Target, Excinuclease ABC subunit C from Bacteroidota (possibly a single domain of it): MFSTYIIYSQTADKYYVGSSSNPEDRLKKHRNKNKGFTNQASDWEFVFQKSFEDKSHALSYEREIKSWKSRKKIEKLIVESAKISG

Starting nanobody, numbered sequentially rather than by an antibody scheme: QVQLQESGGGLVQAGGSLRLSCAASGSVSNIILLTWYRQAPGKQREWVATMVNERISDYASSVEGRFTLSRDNAKNTVYLQMNSLKPEDTAVYYCNLLRNLRNYWGQGTQVTVSS

In silico complex, binder last:
């Protein structure tokens, strides 16, 4: 199982999109201010996850979301996911 | 571990107002993604409103313009202000917090709107 995920930092006021077979482990690394985009903050929290049976679909979905280059579309995705989860 | 407690429900006449609270306690200090749902007798639970971070709120069409989300960060609490209430709003209202890929639910608060 691979997941595409989105995390948000209130301190940075930014979203980050990634994919992993172990999103919780990746979150720990993001919070530790390792190198890369998420080094800006340590208060990252999940706001979205979608699981796939294979890695290539998760990576493809990650690339699609990143290609939007649109905070508004990311936020719409997050709200729509909450509607369905109810 | 996170615990949620809803409050502010009650009996009100149509046209009235209530403010629901969802207070978060435990090992979390920030509310990022919080959603209100409601469930009327004999119906499925339905989405009411969602708050993402401090700026994004969205509402079901049946409540838009009448219900408003707000938050008090010092109290780790999200409010649902419900105005112009209708009998159709009668339900148990639940809040849900997504944290660390887990959904936390409150016990619910009853809202009853009499005609």
């Amino acid at each position: 199982m691979f997941s595409t995920y989105i995390i948000y930092s209130q301190t940075a006021d930014k979203y980050y999109v990634g994919s992993s077979s172990n999103p919780e482990d990746r979150l720990k690394k993001h919070r530790n201010k390792n190198k890369g985009f998420t080094n800006q903050a340590s208060d990252w929290e999940f706001v979205f996850q979608k699981s796939f049976e294979d890695k290539s679909h998760a990576l493809s979905y990650e690339r699609e979301i990143k290609s939007w280059k649109s905070r508004k579309k990311i936020e719409k995705l997050i709200v729509e996911s909450a509607k369905i989860s109810g | 571990q996170v615990q949620l407690q809803e409050s502010g429900g009650g009996l009100v006449q149509a046209g009235g107002s209530l403010r629901l609270s969802c207070a978060a306690s435990g090992s979390v200090s920030n509310i990022i993604l919080l959603t209100w749902y409601r469930q009327a007798p004999g119906k499925q639970r339905e989405w009411v409103a969602t708050m993402v971070n401090e700026r994004i709120s969205d509402y079901a069409s049946s409540v838009e313009g009448r219900f408003t989300l707000s938050r008090d960060n010092a109290k780790n609490t999200v409010y649902l202000q419900m105005n112009s209430l209708k009998p159709e709003d009668t339900a148990v209202y639940y809040c849900n917090l997504l944290r660390n890929l887990r959904n936390y639910w409150g016990q619910g608060t009853q809202v009853t709107v009499s005609s």

All structures and effects described here were computed with a structural model and remain unverified by measurement.

## Candidate 1: L101->E

L101, in the binder's CDR3, packed against target F46 and Q49. Replacing it with glutamate was predicted to diminish binding. E101 reached only Q49, and binder L98 lost contact with target V47. A carboxylate was probably a poor substitute for a hydrocarbon beside the F46 ring.

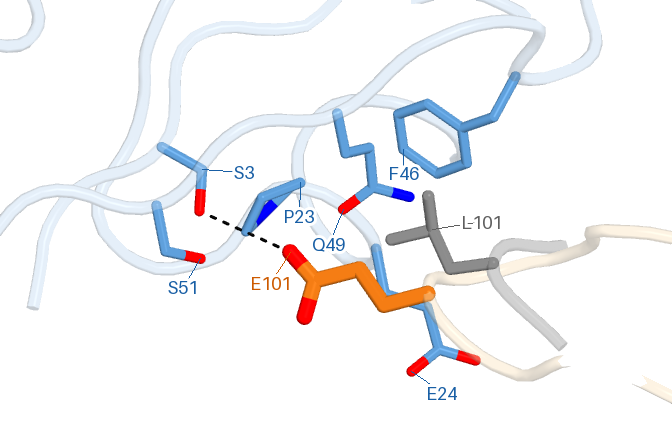
L101->E near target F46 and Q49, with the old side chain in gray, the new one in orange and target residues in blue. Dashes in these pictures mark polar contacts in a single prediction; the text goes by what most predictions agree on, which may be fewer bonds.

## Candidate 2: N53->G

In CDR2, N53 lay against target Y8 and hydrogen-bonded to Y15. With glycine here, predicted binding was improved, and this candidate became the working design. G53 only grazed target Y8 and Q10. Lost contacts do not account for a gain, but glycine may have relieved crowding or allowed a more favorable loop conformation.

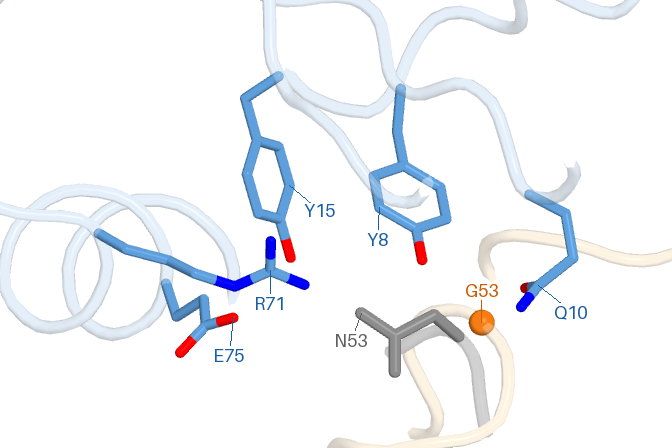
N53->G with target Y8, Q10 and Y15.

## Candidate 3: I32->Y

The CDR1 residue I32 rested on target Y8 and E45. Tyrosine was predicted to be neutral and was not retained. Y32 packed against target Y8, Y15 and V47 and hydrogen-bonded to Y15, but the pose shifted and binder L33 left V47 for A82. The gains and losses may have offset each other.

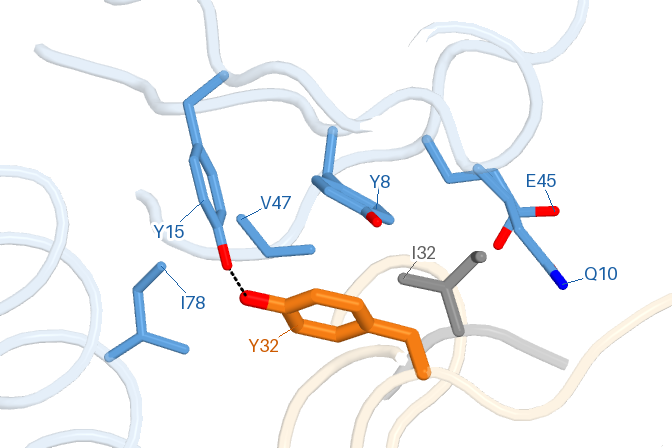
I32->Y with target Y8, Y15, E45 and V47.

## Candidate 4: L101->F

In the working design, L101 contacted target P23, F46 and Q49. The predicted effect of phenylalanine was negative. F101 kept these partners and added E24, while binder L98 again lost target V47. Since glutamate had also fared poorly, the site seemed to favor leucine's size and shape as well as its hydrophobicity.

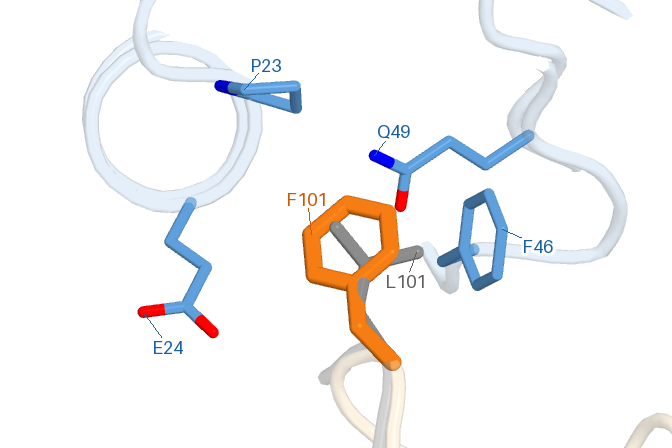
L101->F with target P23, E24, F46 and Q49.

## Candidate 5: N100->Q

N100, in CDR3, formed a hydrogen bond with target R31. Lengthening it to glutamine left predicted binding unchanged, so asparagine stayed. Q100 instead made a backbone hydrogen bond with target E45, apparently an even exchange.

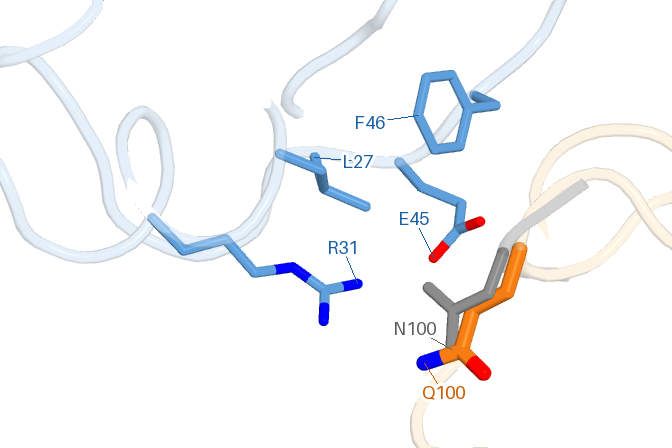
N100->Q with target R31 and E45.

## Candidate 6: R99->S

R99, also in CDR3, formed a salt bridge with target E45 but lay near the positively charged target R31. Serine was predicted to be neutral and was not adopted. S99 had no stable contact with the target, and binder N100 lost its bond to R31. Removing an attraction and a repulsion together may have left little net effect.

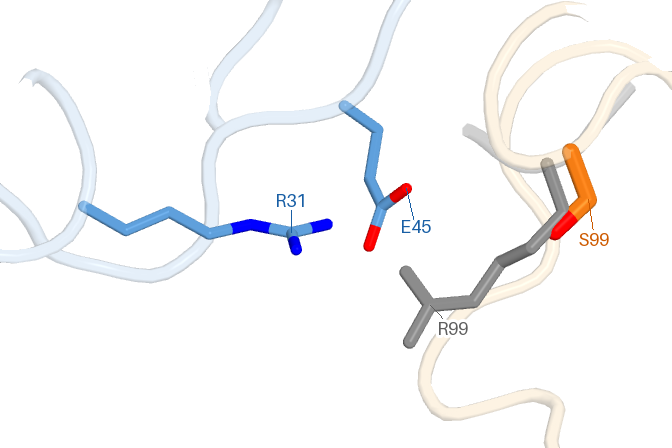
R99->S with target R31 and E45.

## Candidate 7: G53->D

Binder G53 made only glancing contact with target Y8 and Q10. The aspartate variant was predicted to bind more weakly. D53 packed against and hydrogen-bonded to both residues, but it brought a negative charge near target D13 and binder E54 lost its packing on Q10. Repulsion or the loss of glycine's conformational freedom probably outweighed the new bonds.

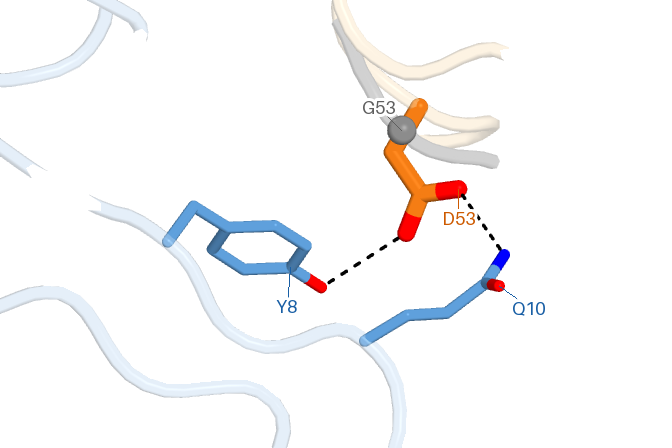
G53->D with target Y8 and Q10.

## Candidate 8: T50->V

T50, in CDR2, just brushed target A82. Valine made no appreciable difference to predicted binding and was not kept. V50 packed against V79 and A82 of the target helix. This nonpolar patch evidently accepted either of the two similarly shaped side chains.

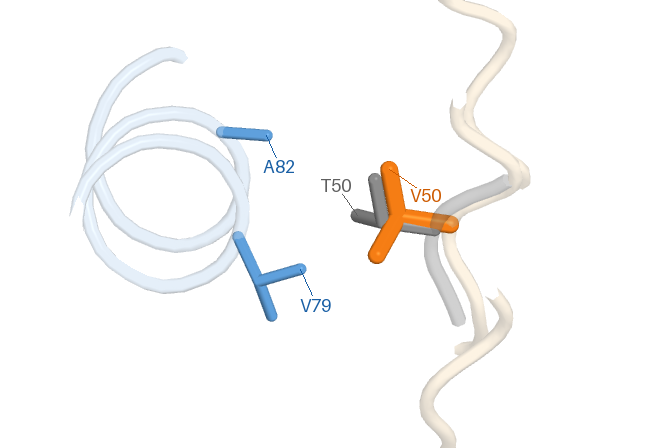
T50->V with target V79 and A82.

## Candidate 9: N100->Y

Binder N100 was still hydrogen-bonded to target R31. With tyrosine in its place, predicted binding was unchanged, and the working design stood. Y100 packed on target L27 and made a backbone hydrogen bond with E45. As with glutamine, the larger side chain seemed to be accommodated without contributing much.

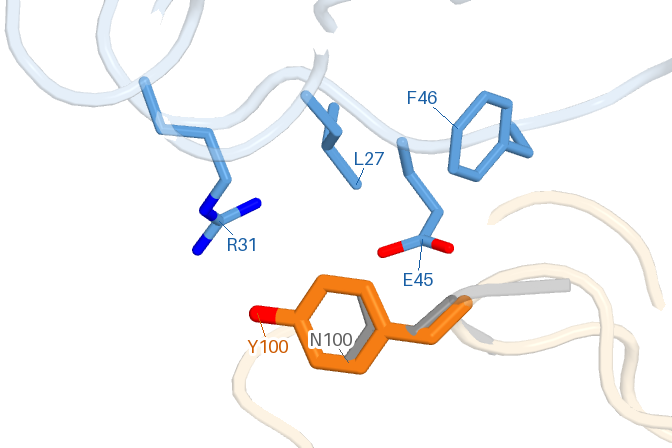
N100->Y with target L27, R31 and E45.

## Candidate 10: L33->Q

L33, in CDR1, packed against target V47. The change to glutamine was predicted to be deleterious. Q33 was only loosely in contact with target V47, I78 and A82. These nonpolar side chains offer an amide no hydrogen-bonding partner, which likely explained the preference for leucine.

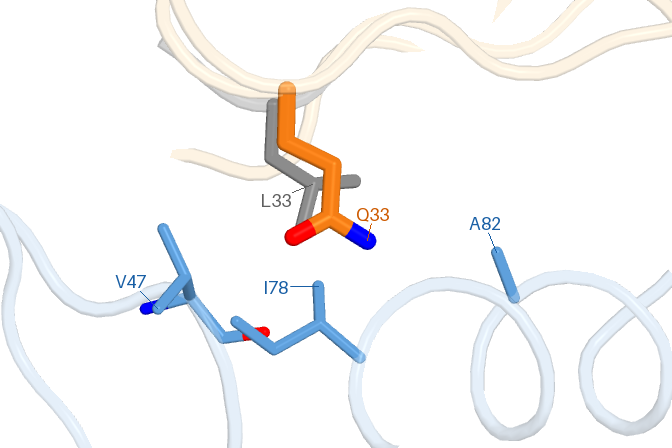
L33->Q with target V47, I78 and A82.

## Candidate 11: I56->F

I56, in CDR2, leaned on E75 of the target helix. Phenylalanine was predicted to boost binding and joined G53 in the working design. F56 extended across target E75, K76 and V79, and the ring probably helped by covering V79 and the aliphatic parts of the charged side chains. Contacts also changed elsewhere, with binder L33 gaining target A82 and binder L98 losing target V47.

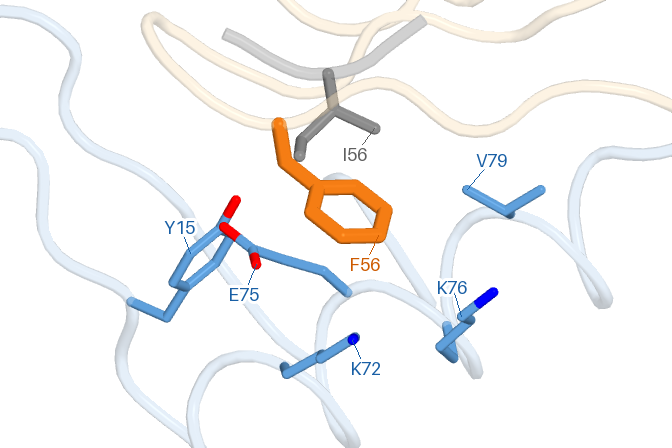
I56->F with target E75, K76 and V79.

## Candidate 12: N103->H

The CDR3 residue N103 packed against target I84. Histidine had a neutral predicted effect and was not carried forward. H103 lay against the same residue, suggesting that this contact did not discriminate between the two polar side chains.

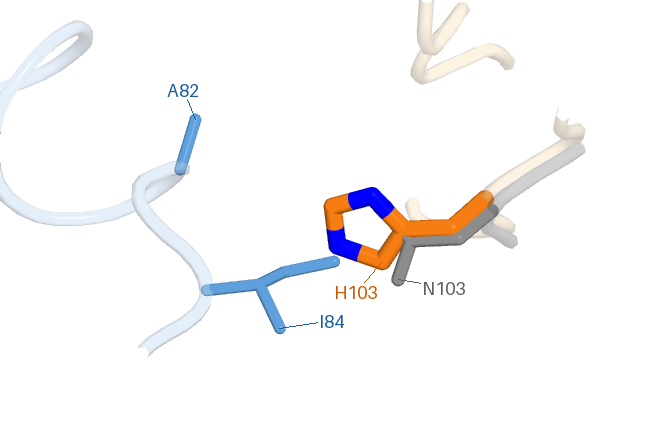
N103->H with target A82 and I84.

## Candidate 13: V52->F

V52, in CDR2, sat against target Y15 and I78. Predicted binding was reduced with phenylalanine. F52 additionally reached target Y8, V47 and E75, but binder L33 lost target V47 and I78, and binder W47 lost target V79. The ring probably made its contacts at the expense of neighbors that already fitted well.

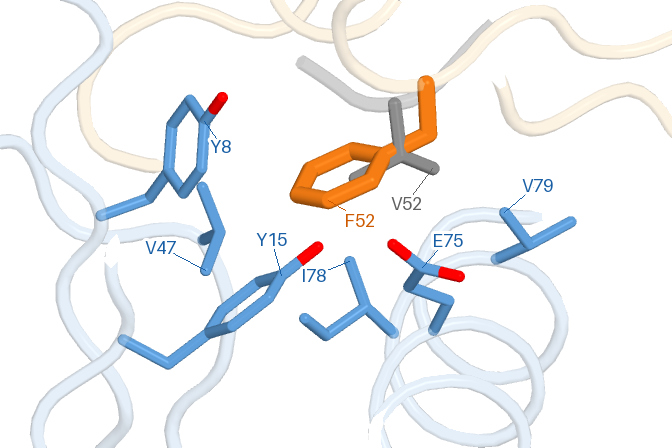
V52->F with target Y8, Y15, V47, E75 and I78.

## Candidate 14: I32->Y

Binder I32, still on target Y8 and E45, was again changed to tyrosine, now with F56 present. This candidate was predicted to bind more weakly. Y32 made the same contacts as before, but binder L33 lost both target V47 and I78, and binder W47 lost target V79. A ring tolerated in the earlier background apparently disturbed more useful packing in this one.

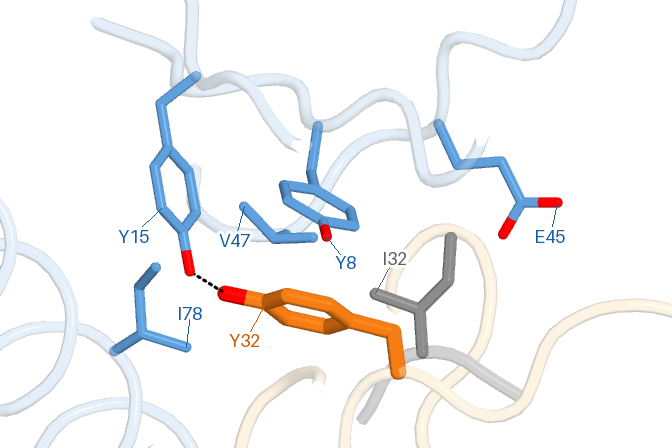
I32->Y with target Y8, Y15, E45 and V47.

## Candidate 15: I32->A

Alanine was next substituted for the same isoleucine, which contacted target Y8 and E45. The change was predicted to be neutral, and I32 remained. A32 still touched both target residues, so the position seemed to need little side-chain bulk.

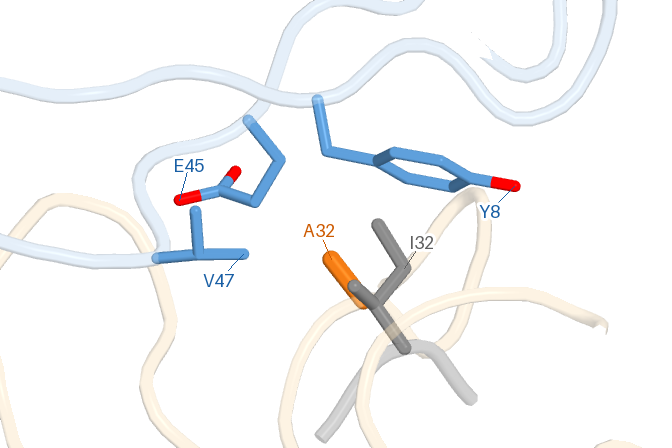
I32->A with target Y8 and E45.

## Candidate 16: N100->G

By this stage, binder N100 was only marginally in contact with target R31 and E45. Glycine was predicted to be beneficial and entered the working design. G100 made a backbone hydrogen bond with E45, the pose shifted, and binder E54 gained a backbone hydrogen bond with target Q10. Glutamine and tyrosine had also bonded to E45 without benefit, so the gain may have come from glycine's flexibility or small size letting the binder settle differently.

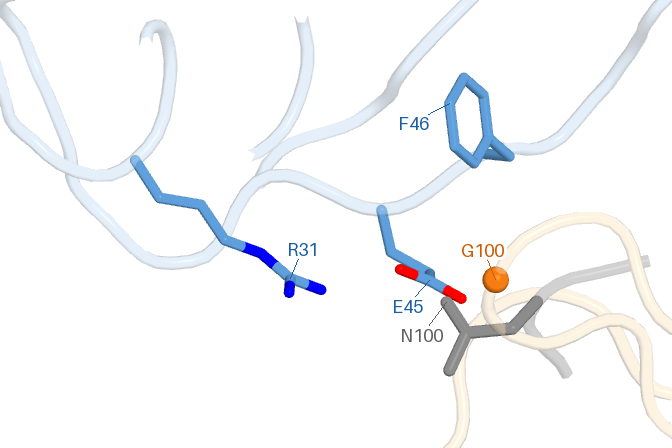
N100->G with target R31, E45 and F46.

## Candidate 17: G53->L

Binder G53 still lay lightly against target Y8 and Q10. The predicted effect of leucine was strongly negative. L53 packed on Y8, but binder L33 lost target V47, binder V52 lost target Y15, and binder E54 lost its backbone bond with target Q10. Asparagine, aspartate and leucine had all fared worse than glycine, suggesting that the loop had little room for a side chain or needed a conformation that glycine adopts more easily.

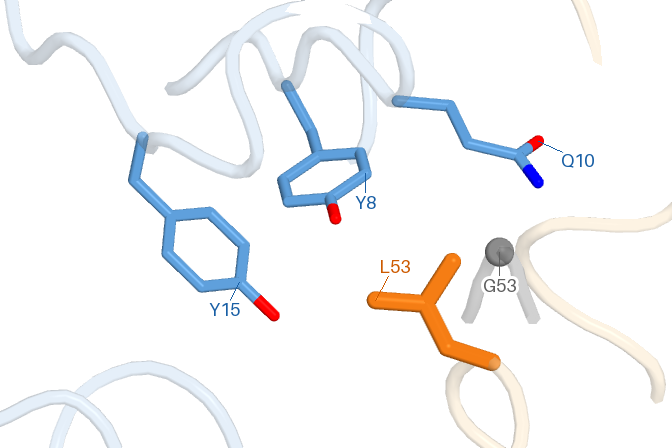
G53->L with target Y8, Q10 and Y15.

## Final design and target preferences

The best design carried N53->G/I56->F/N100->G: QVQLQESGGGLVQAGGSLRLSCAASGSVSNIILLTWYRQAPGKQREWVATMVGERFSDYASSVEGRFTLSRDNAKNTVYLQMNSLKPEDTAVYYCNLLRGLRNYWGQGTQVTVSS

It was predicted to bind far more tightly than the starting nanobody, and its interface was modelled with confidence.

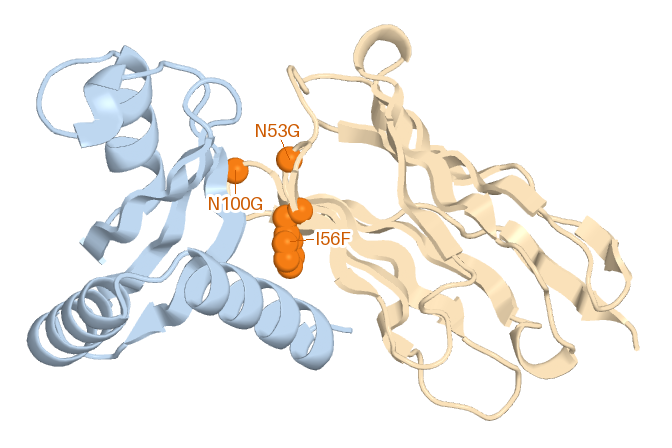
The final complex, with the target in pale blue, the binder in pale orange and side chains that differ from the start as orange spheres.

The predictions favored moderately sized aliphatic residues against the target's strands and the adjoining helix: L33 on target V47 and I78, V52 on target Y15, and L101 on target P23, F46 and Q49. An aromatic ring was favored at binder position 56, over target E75 and V79. Glycine was preferred at binder position 53, beside target Y8 and Q10, and at position 100, beside target E45.

Several untested binder residues also supported the modelled interface. L98 packed on target F46 and V47, framework W47 lay on target V79 and K83, and framework Y37 bonded to the backbone of target A82. E54 contacted target Q10, and R55 formed a salt bridge with target D13. Binder positions 50, 99 and 103 tolerated the changes tried, and position 32 tolerated alanine.

The predictions argued against polar or charged replacements for the binder's leucines at 33 and 101, side chains at 53, and aromatic rings at 52, 101 and, once F56 was present, 32. Added contacts were a poor guide to predicted binding when they came at the cost of existing hydrophobic packing.